**Client:** The target is an ArsR family transcriptional regulator: MGRMTAVLPHPERDEIRIEAVLHALADPVRLRIVRELAQSEEGMSCGVQLDLGISPSTLTHHVRTLREAGVVRVQPRGTSRISSLRRDDLDALYPGLLDGILAAPR

The starting minibinder is: SRRRTEDEADADLDEALELLPEMGFADPREQARFLYLLLQDLRERGFRDREVIRFGERYYDSLEGEPEETRRAVRRAIDEFRRRVRRDRRRQ

The two are predicted to dock like this:
């Protein structure tokens, strides 16, 4: 029997803190990840993120930072893991925050 | 600076190795591609070739028990990386 990809821990909605969210977003690479995820209906795999030119040596750290802050959800899909925005959670907690970040010109 | 002992390089790379299980790959080709690109990126960040090759071998060892197709794909990526390192040295 082949190995299944384990479920990674995520904060519950009521465990998300604004300072952790802001810290996770205060990085140009993580902002680029978030912008790309906002345009993705199905989420993004590792391969897609590498195609965007994100450094492989830092990619796992960036995704972990976003996941632990509650900005991104990482879910198994077969042997892959798919990253997606926790938009419903972030919109419920911080109305307008994510939209404002995504609309920023820089 | 960039001069580290072998033990210090292993310790610096341990965090990277710990985080790799959080990556999921669609298939062995994607996993091998990721590893090759990671090894090259570590070279560009200033780790010595010996340290990067050692990191690759440690990753391969962590795949004990994985399907043989996966292990072979990763082994080929490490061997390709070793060949790239040798080519680069000959051009210098």
């Amino acid at each position: 029997m082949g190995r299944m990809t384990a479920v990674l821990p995520h904060p519950e909605r009521d465990e998300i803190r604004i300072e952790a969210v802001l810290h996770a977003l205060a990085d140009p690479v993580r902002l680029r990840i978030v912008r790309e995820l906002a345009q993705s209906e199905e989420g993004m795999s590792c391969g897609v993120q590498l195609d965007l030119g994100i450094s492989p040596s830092t990619l796992t750290h960036h995704v972990r930072t976003l996941r632990e802050a509650g900005v991104v959800r990482v879910q198994p899909r077969g042997t892959s893991r798919i990253s997606s925005l926790r938009r419903d959670d972030l919109d419920a907690l911080y109305p307008g925050l994510l939209d404002g970040i995504l609309a920023a010109p820089r | 600076s960039r001069r580290r002992t072998e033990d210090e390089a292993d310790a610096d790379l341990d965090e990277a190795l710990e985080l790799l299980p959080e990556m999921g790959f669609a298939d062995p080709r994607e996993q091998a591609r990721f590893l090759y690109l990671l090894l090259q990126d570590l070279r560009e960040r200033g780790f010595r070739d010996r340290e990067v090759i050692r990191f690759g071998e440690r990753y391969y060892d962590s795949l004990e028990g994985e399907p043989e197709e996966t292990r072979r794909a990763v082994r080929r990526a490490i061997d390709e990386f070793r060949r790239r390192v040798r080519r680069d040295r000959r051009r210098q």

**Consultant:** All structures and outcomes here are computed predictions, not measurements.

**Client:** In the first trial, would the binder mutation E66Y tighten or loosen the grip on the target?

**Consultant:** Loosen it, by prediction, so the starting design remains the reference, our best so far. The binder's E66 sits in a loop with no lasting hold on the target, yet with tyrosine the binder has no reliable placement. The contacts don't explain this loss.

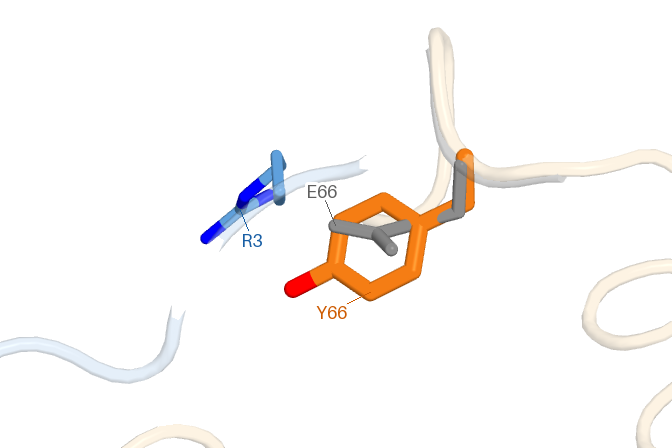
E66Y overlaid on the reference pose near target R3, with the old side chain gray, the new one orange and target residues blue. Here and below, any dashes link polar atoms that lie close in one sampled model; the text follows the consensus of the predictions, so the two can differ.

**Client:** Is A26G a gain or a loss for binding, in your view?

**Consultant:** A predicted loss. This loop alanine only grazes target T79 and S80. Glycine gains a backbone hydrogen bond with T79, but the binder's F25 loses its own bonds there, and binder E30 comes off target G47. Glycine's flexibility may let the loop rearrange unfavorably.

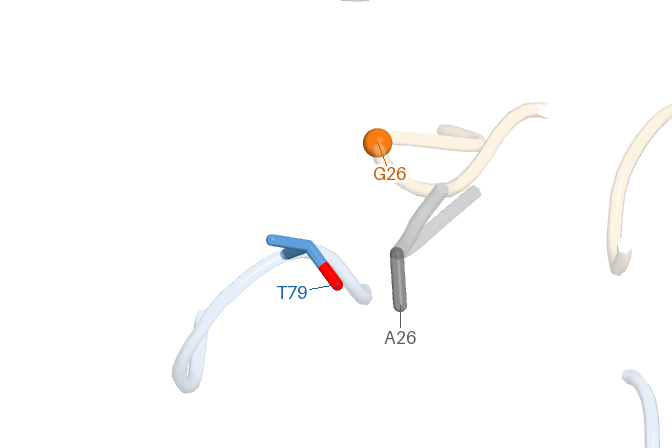
A26G with target T79, the old binder overlaid on the new pose.

**Client:** Tell me whether L19A leaves binding better or worse than the reference.

**Consultant:** Neither; predicted binding looks about equal. In the binder's first helix, leucine rests against target H61 and R64, whereas alanine touches T60, which may compensate. The reference keeps leucine.

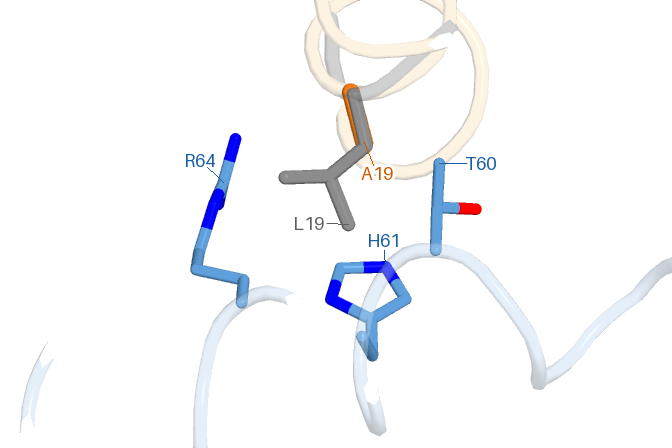
L19A with target T60, H61 and R64.

**Client:** Were the binder to carry R45Y, how would it fare?

**Consultant:** Worse than the reference, as modelled. Arginine, in the second helix, lies against target S57 and hydrogen-bonds to it. Tyrosine leaves the docking uncertain, perhaps because a rigid ring cannot reach the serine as a flexible polar chain does.

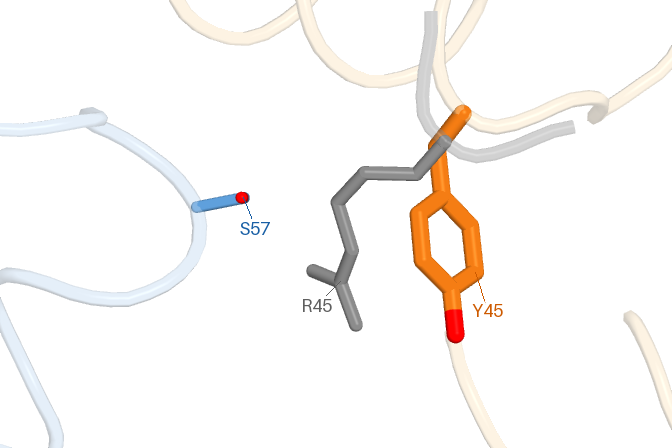
R45Y with target S57.

**Client:** Evaluate the effect of M23L on affinity.

**Consultant:** No discernible effect is predicted. At this loop position, both side chains nestle against target C46 and T60, so a similarly sized hydrophobic residue seems to serve equally. Methionine stays.

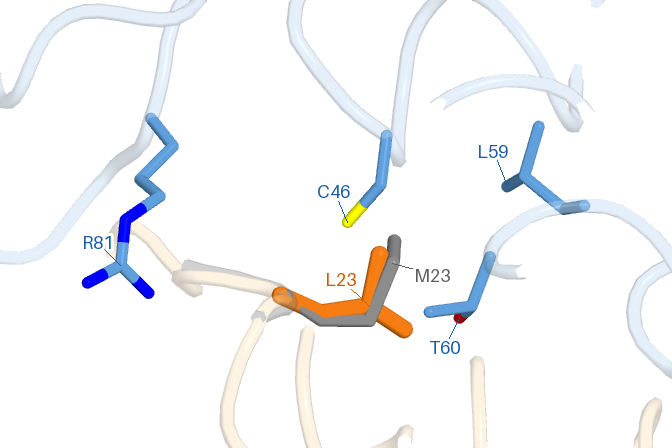
M23L with target C46, L59, T60 and R81.

**Client:** Would E22Q tighten or loosen the grip?

**Consultant:** It is expected to loosen it. This first-helix glutamate forms salt bridges with target R64 and R67, touches target L8 and hydrogen-bonds through its backbone to target R81. Glutamine gives no dependable complex. It is similar in size but neutral, suggesting that the charge matters.

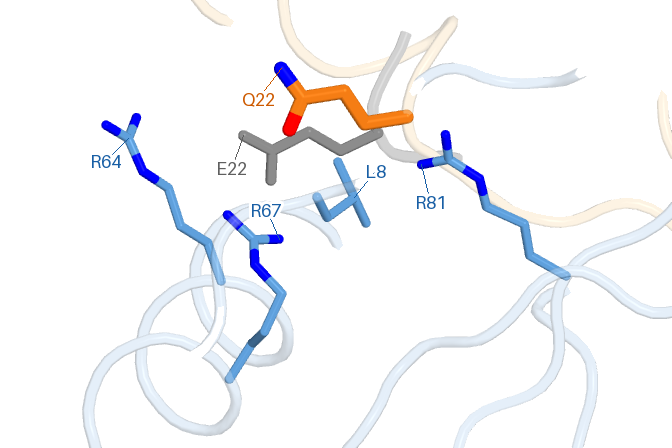
E22Q with target L8, R64, R67 and R81.

**Client:** Is R33K a gain or a loss?

**Consultant:** Seemingly a loss in computed binding. This second-helix arginine forms a salt bridge with target D51, which lysine scarcely reaches. Binder F25 also loses its backbone pairing with target T79. Positive charge alone appears insufficient; arginine's longer reach and broader tip may be needed.

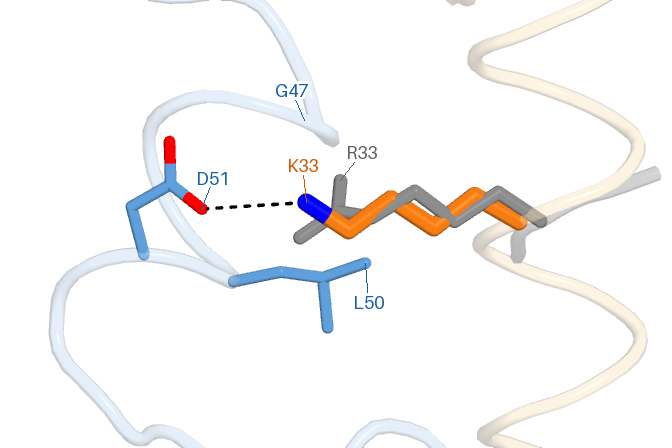
R33K with target G47, L50 and D51.

**Client:** Does F25N leave binding better or worse?

**Consultant:** Worse, by prediction. The loop phenylalanine leans on target C46 while its backbone bonds to target T79. With small, polar asparagine, no clear binding mode emerges. The ring's hydrophobic contact may hold the loop in position.

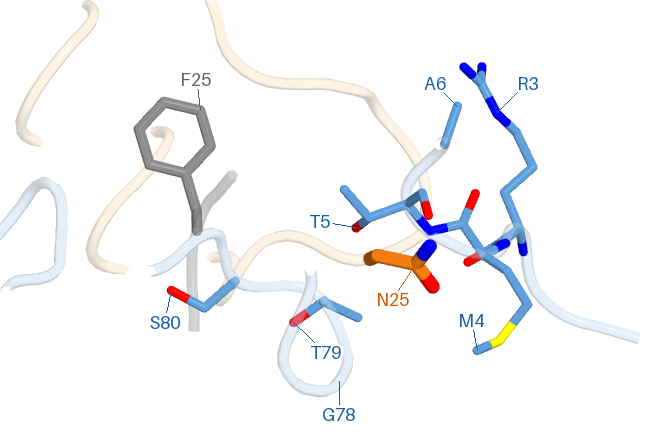
F25N overlaid on the reference pose, with target residues including M4, T79 and S80.

**Client:** How would a binder carrying G24W fare?

**Consultant:** Far worse than the reference, as computed. This loop glycine just brushes target C46, T79, S80 and R81. With tryptophan the binder finds no convincing position, probably because so large a ring has no room.

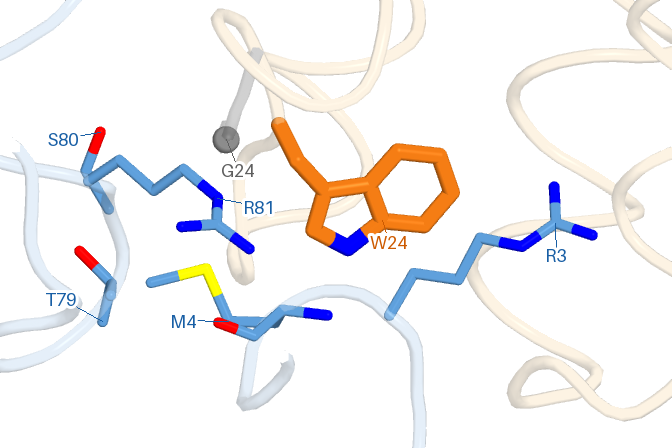
G24W with target R3, M4, T79, S80 and R81.

**Client:** Evaluate the effect of F25L on affinity.

**Consultant:** Predicted affinity decreases sharply. Phenylalanine's contacts with target C46 and T79 give way to an unresolved arrangement. Since both leucine and asparagine fall short, the ring's shape seems to matter beyond hydrophobicity alone.

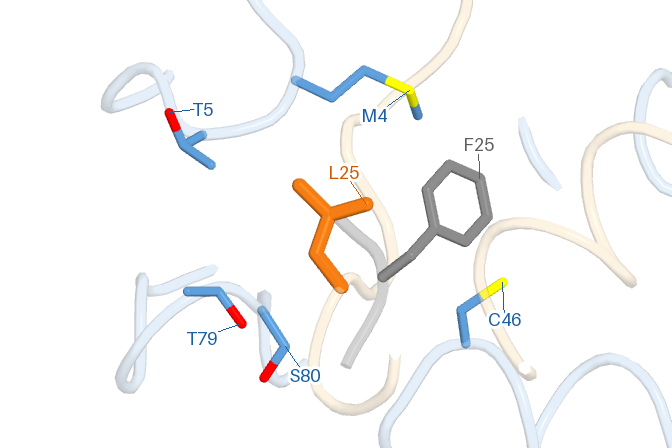
F25L with target M4, T5, C46, T79 and S80.

**Client:** Would D41T tighten or loosen the grip?

**Consultant:** Loosen it greatly, as modelled. This second-helix aspartate sits against target P56 and S57, hydrogen-bonding to S55 and to both the side chain and backbone of S57. Threonine yields no trustworthy docking. A carboxylate suits the start of a target helix, where backbone amides are exposed, and neutral, branched threonine probably cannot substitute.

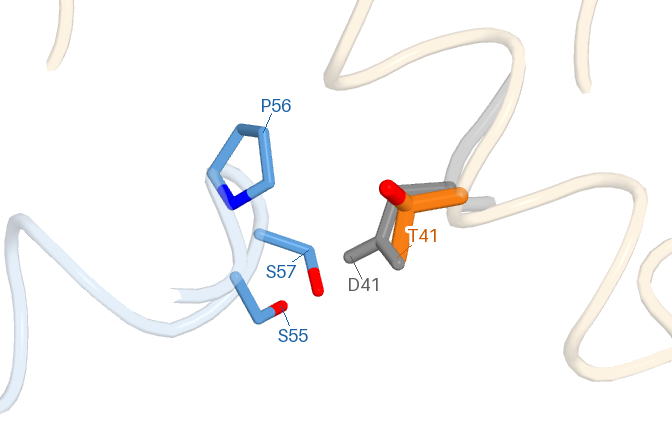
D41T overlaid on the reference pose, with target S55, P56 and S57.

**Client:** Is A16Q a gain or a loss?

**Consultant:** A predicted gain. This first-helix alanine has no lasting target contact. Glutamine reaches target S57 and hydrogen-bonds to its backbone, and the binder shifts position. The longer polar chain seems to span an unused gap. This variant becomes the reference.

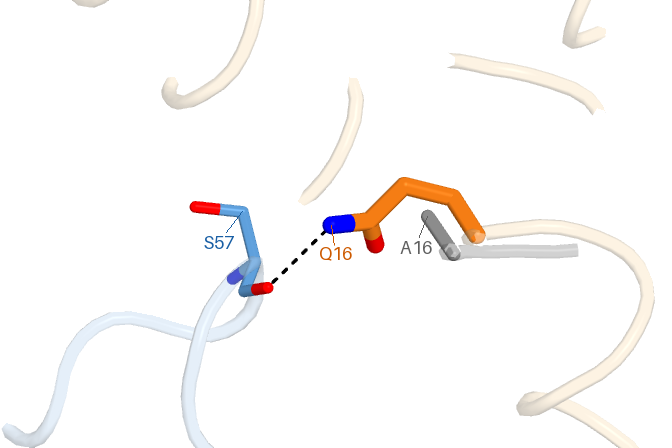
A16Q with target S57.

**Client:** Does F34M leave binding better or worse than this new reference?

**Consultant:** Worse, by prediction. From the second helix, phenylalanine covers target C46, L50 and P56; methionine loses P56. Binder E22 also trades target L8 for V63. The broad ring probably spans this hydrophobic patch better than a narrow chain.

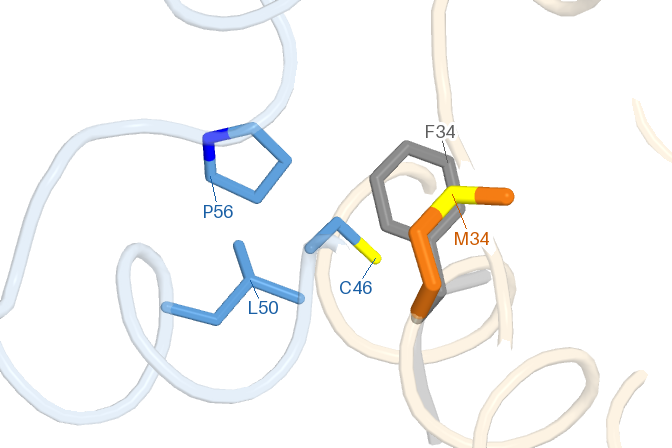
F34M with target C46, L50 and P56.

**Client:** Were the binder to carry M23F, how would it fare?

**Consultant:** Far worse, as computed. Methionine now fits against target C46, L59 and T60, while phenylalanine leaves the complex ill-defined. Given the earlier tolerance of leucine, this site seems to accept aliphatic chains but not a bulky ring.

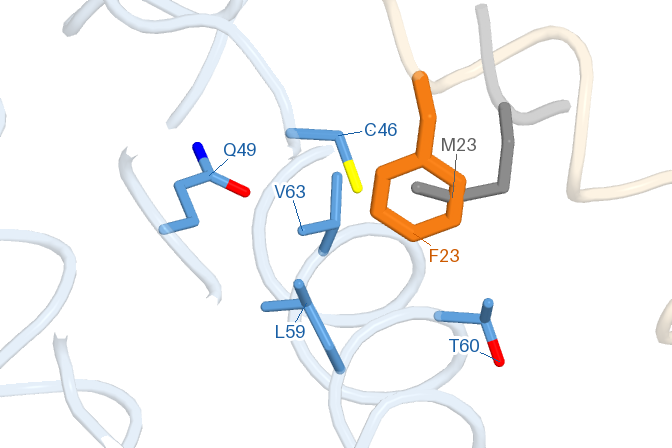
M23F with target C46, Q49, L59, T60 and V63.

**Client:** Evaluate the effect of P21K on affinity.

**Consultant:** Predicted affinity increases. Proline, in the first helix, touches target R3; lysine instead hydrogen-bonds through its backbone to target R81. The benefit may therefore come from lifting proline's backbone constraint rather than adding charge. The mutation joins A16Q in the reference.

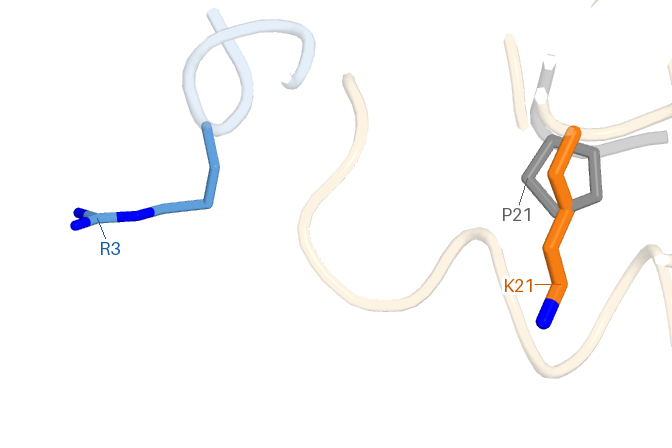
P21K with target R3.

**Client:** Would L38R tighten or loosen the grip?

**Consultant:** Loosen it severely, by prediction. This second-helix leucine presses against target P56 and S57. Arginine leaves no credible fit, plausibly because it forces a long, charged chain into a snug, uncharged contact.

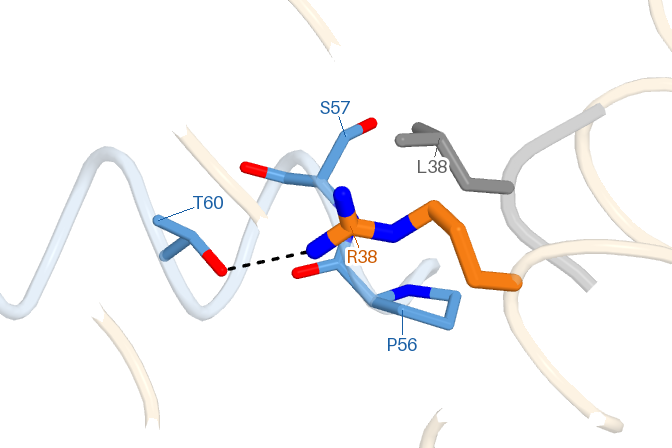
L38R with target P56, S57 and T60.

**Client:** Is R45Q a gain or a loss?

**Consultant:** Seemingly neither; predicted binding is a wash. Arginine now hydrogen-bonds to target S55, S57 and T58, and glutamine retains the S57 bond. Alongside the tyrosine result, this suggests a flexible polar chain suffices. Arginine stays.

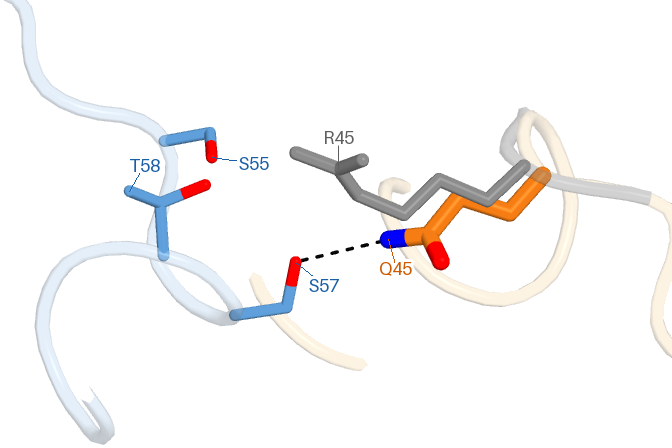
R45Q with target S55, S57 and T58.

**Client:** Does G24A leave binding better or worse?

**Consultant:** Better, as modelled. The loop glycine now makes a backbone-to-backbone hydrogen bond with target C46. Alanine keeps it and adds contact with target R81 and I82, although binder F25 loses a backbone bond to target S80. A methyl group apparently fills a space too small for tryptophan. The mutation is kept.

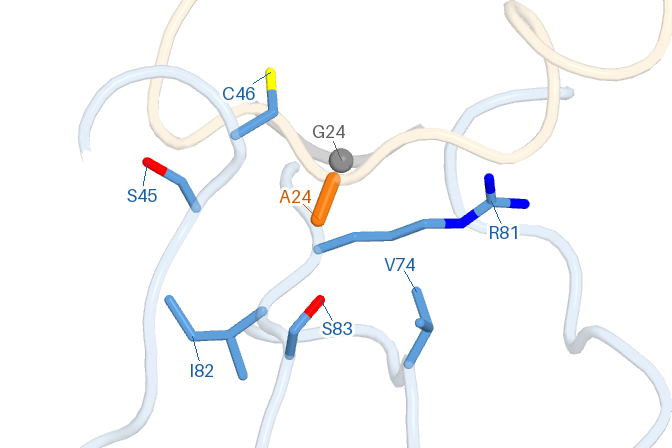
G24A with target S45, C46, V74, R81, I82 and S83.

**Client:** Which design ranks best overall?

**Consultant:** The one carrying A16Q, P21K and G24A, predicted to bind far better than the start, with a confidently modelled interface: SRRRTEDEADADLDEQLELLKEMAFADPREQARFLYLLLQDLRERGFRDREVIRFGERYYDSLEGEPEETRRAVRRAIDEFRRRVRRDRRRQ

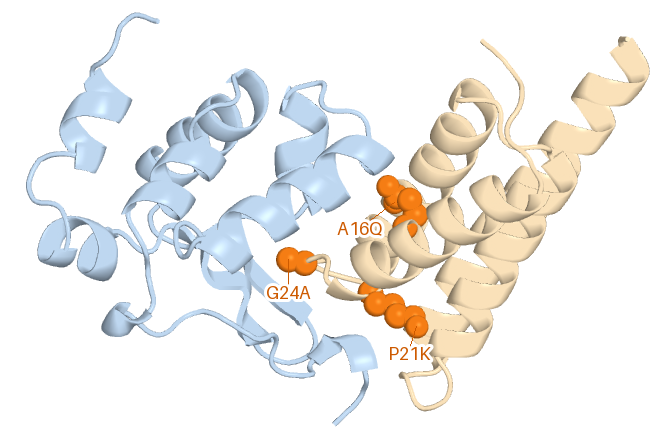
The final complex, target pale blue and binder pale orange, with side chains that differ from the start as orange spheres.

**Client:** What does this target want from a binder?

**Consultant:** The predictions favor a hydrophobic center over target C46, L50, P56, L59 and T60: methionine or leucine at binder position 23, phenylalanine at 25 and 34, and leucine at 38. Alanine at 24 adds a close fit against target R81 and I82.

Around that center, they favor matched polar partners: binder E22 for target R64 and R67, binder R33 for target D51, and binder D41 and Q16 for target S57. Binder position 45 accepts arginine or glutamine, 19 tolerates alanine, and 21 does better with lysine than proline. They also favor keeping binder E66, which in the final model contacts target G2, R3 and M4.

On the binder, they disfavor bulky rings at 23, 24, 45 and 66, arginine at 38, glycine at 26, and removing the rings at 25 or 34 or the charges at 22 or 41. Even lysine for arginine at 33 is predicted to cost binding.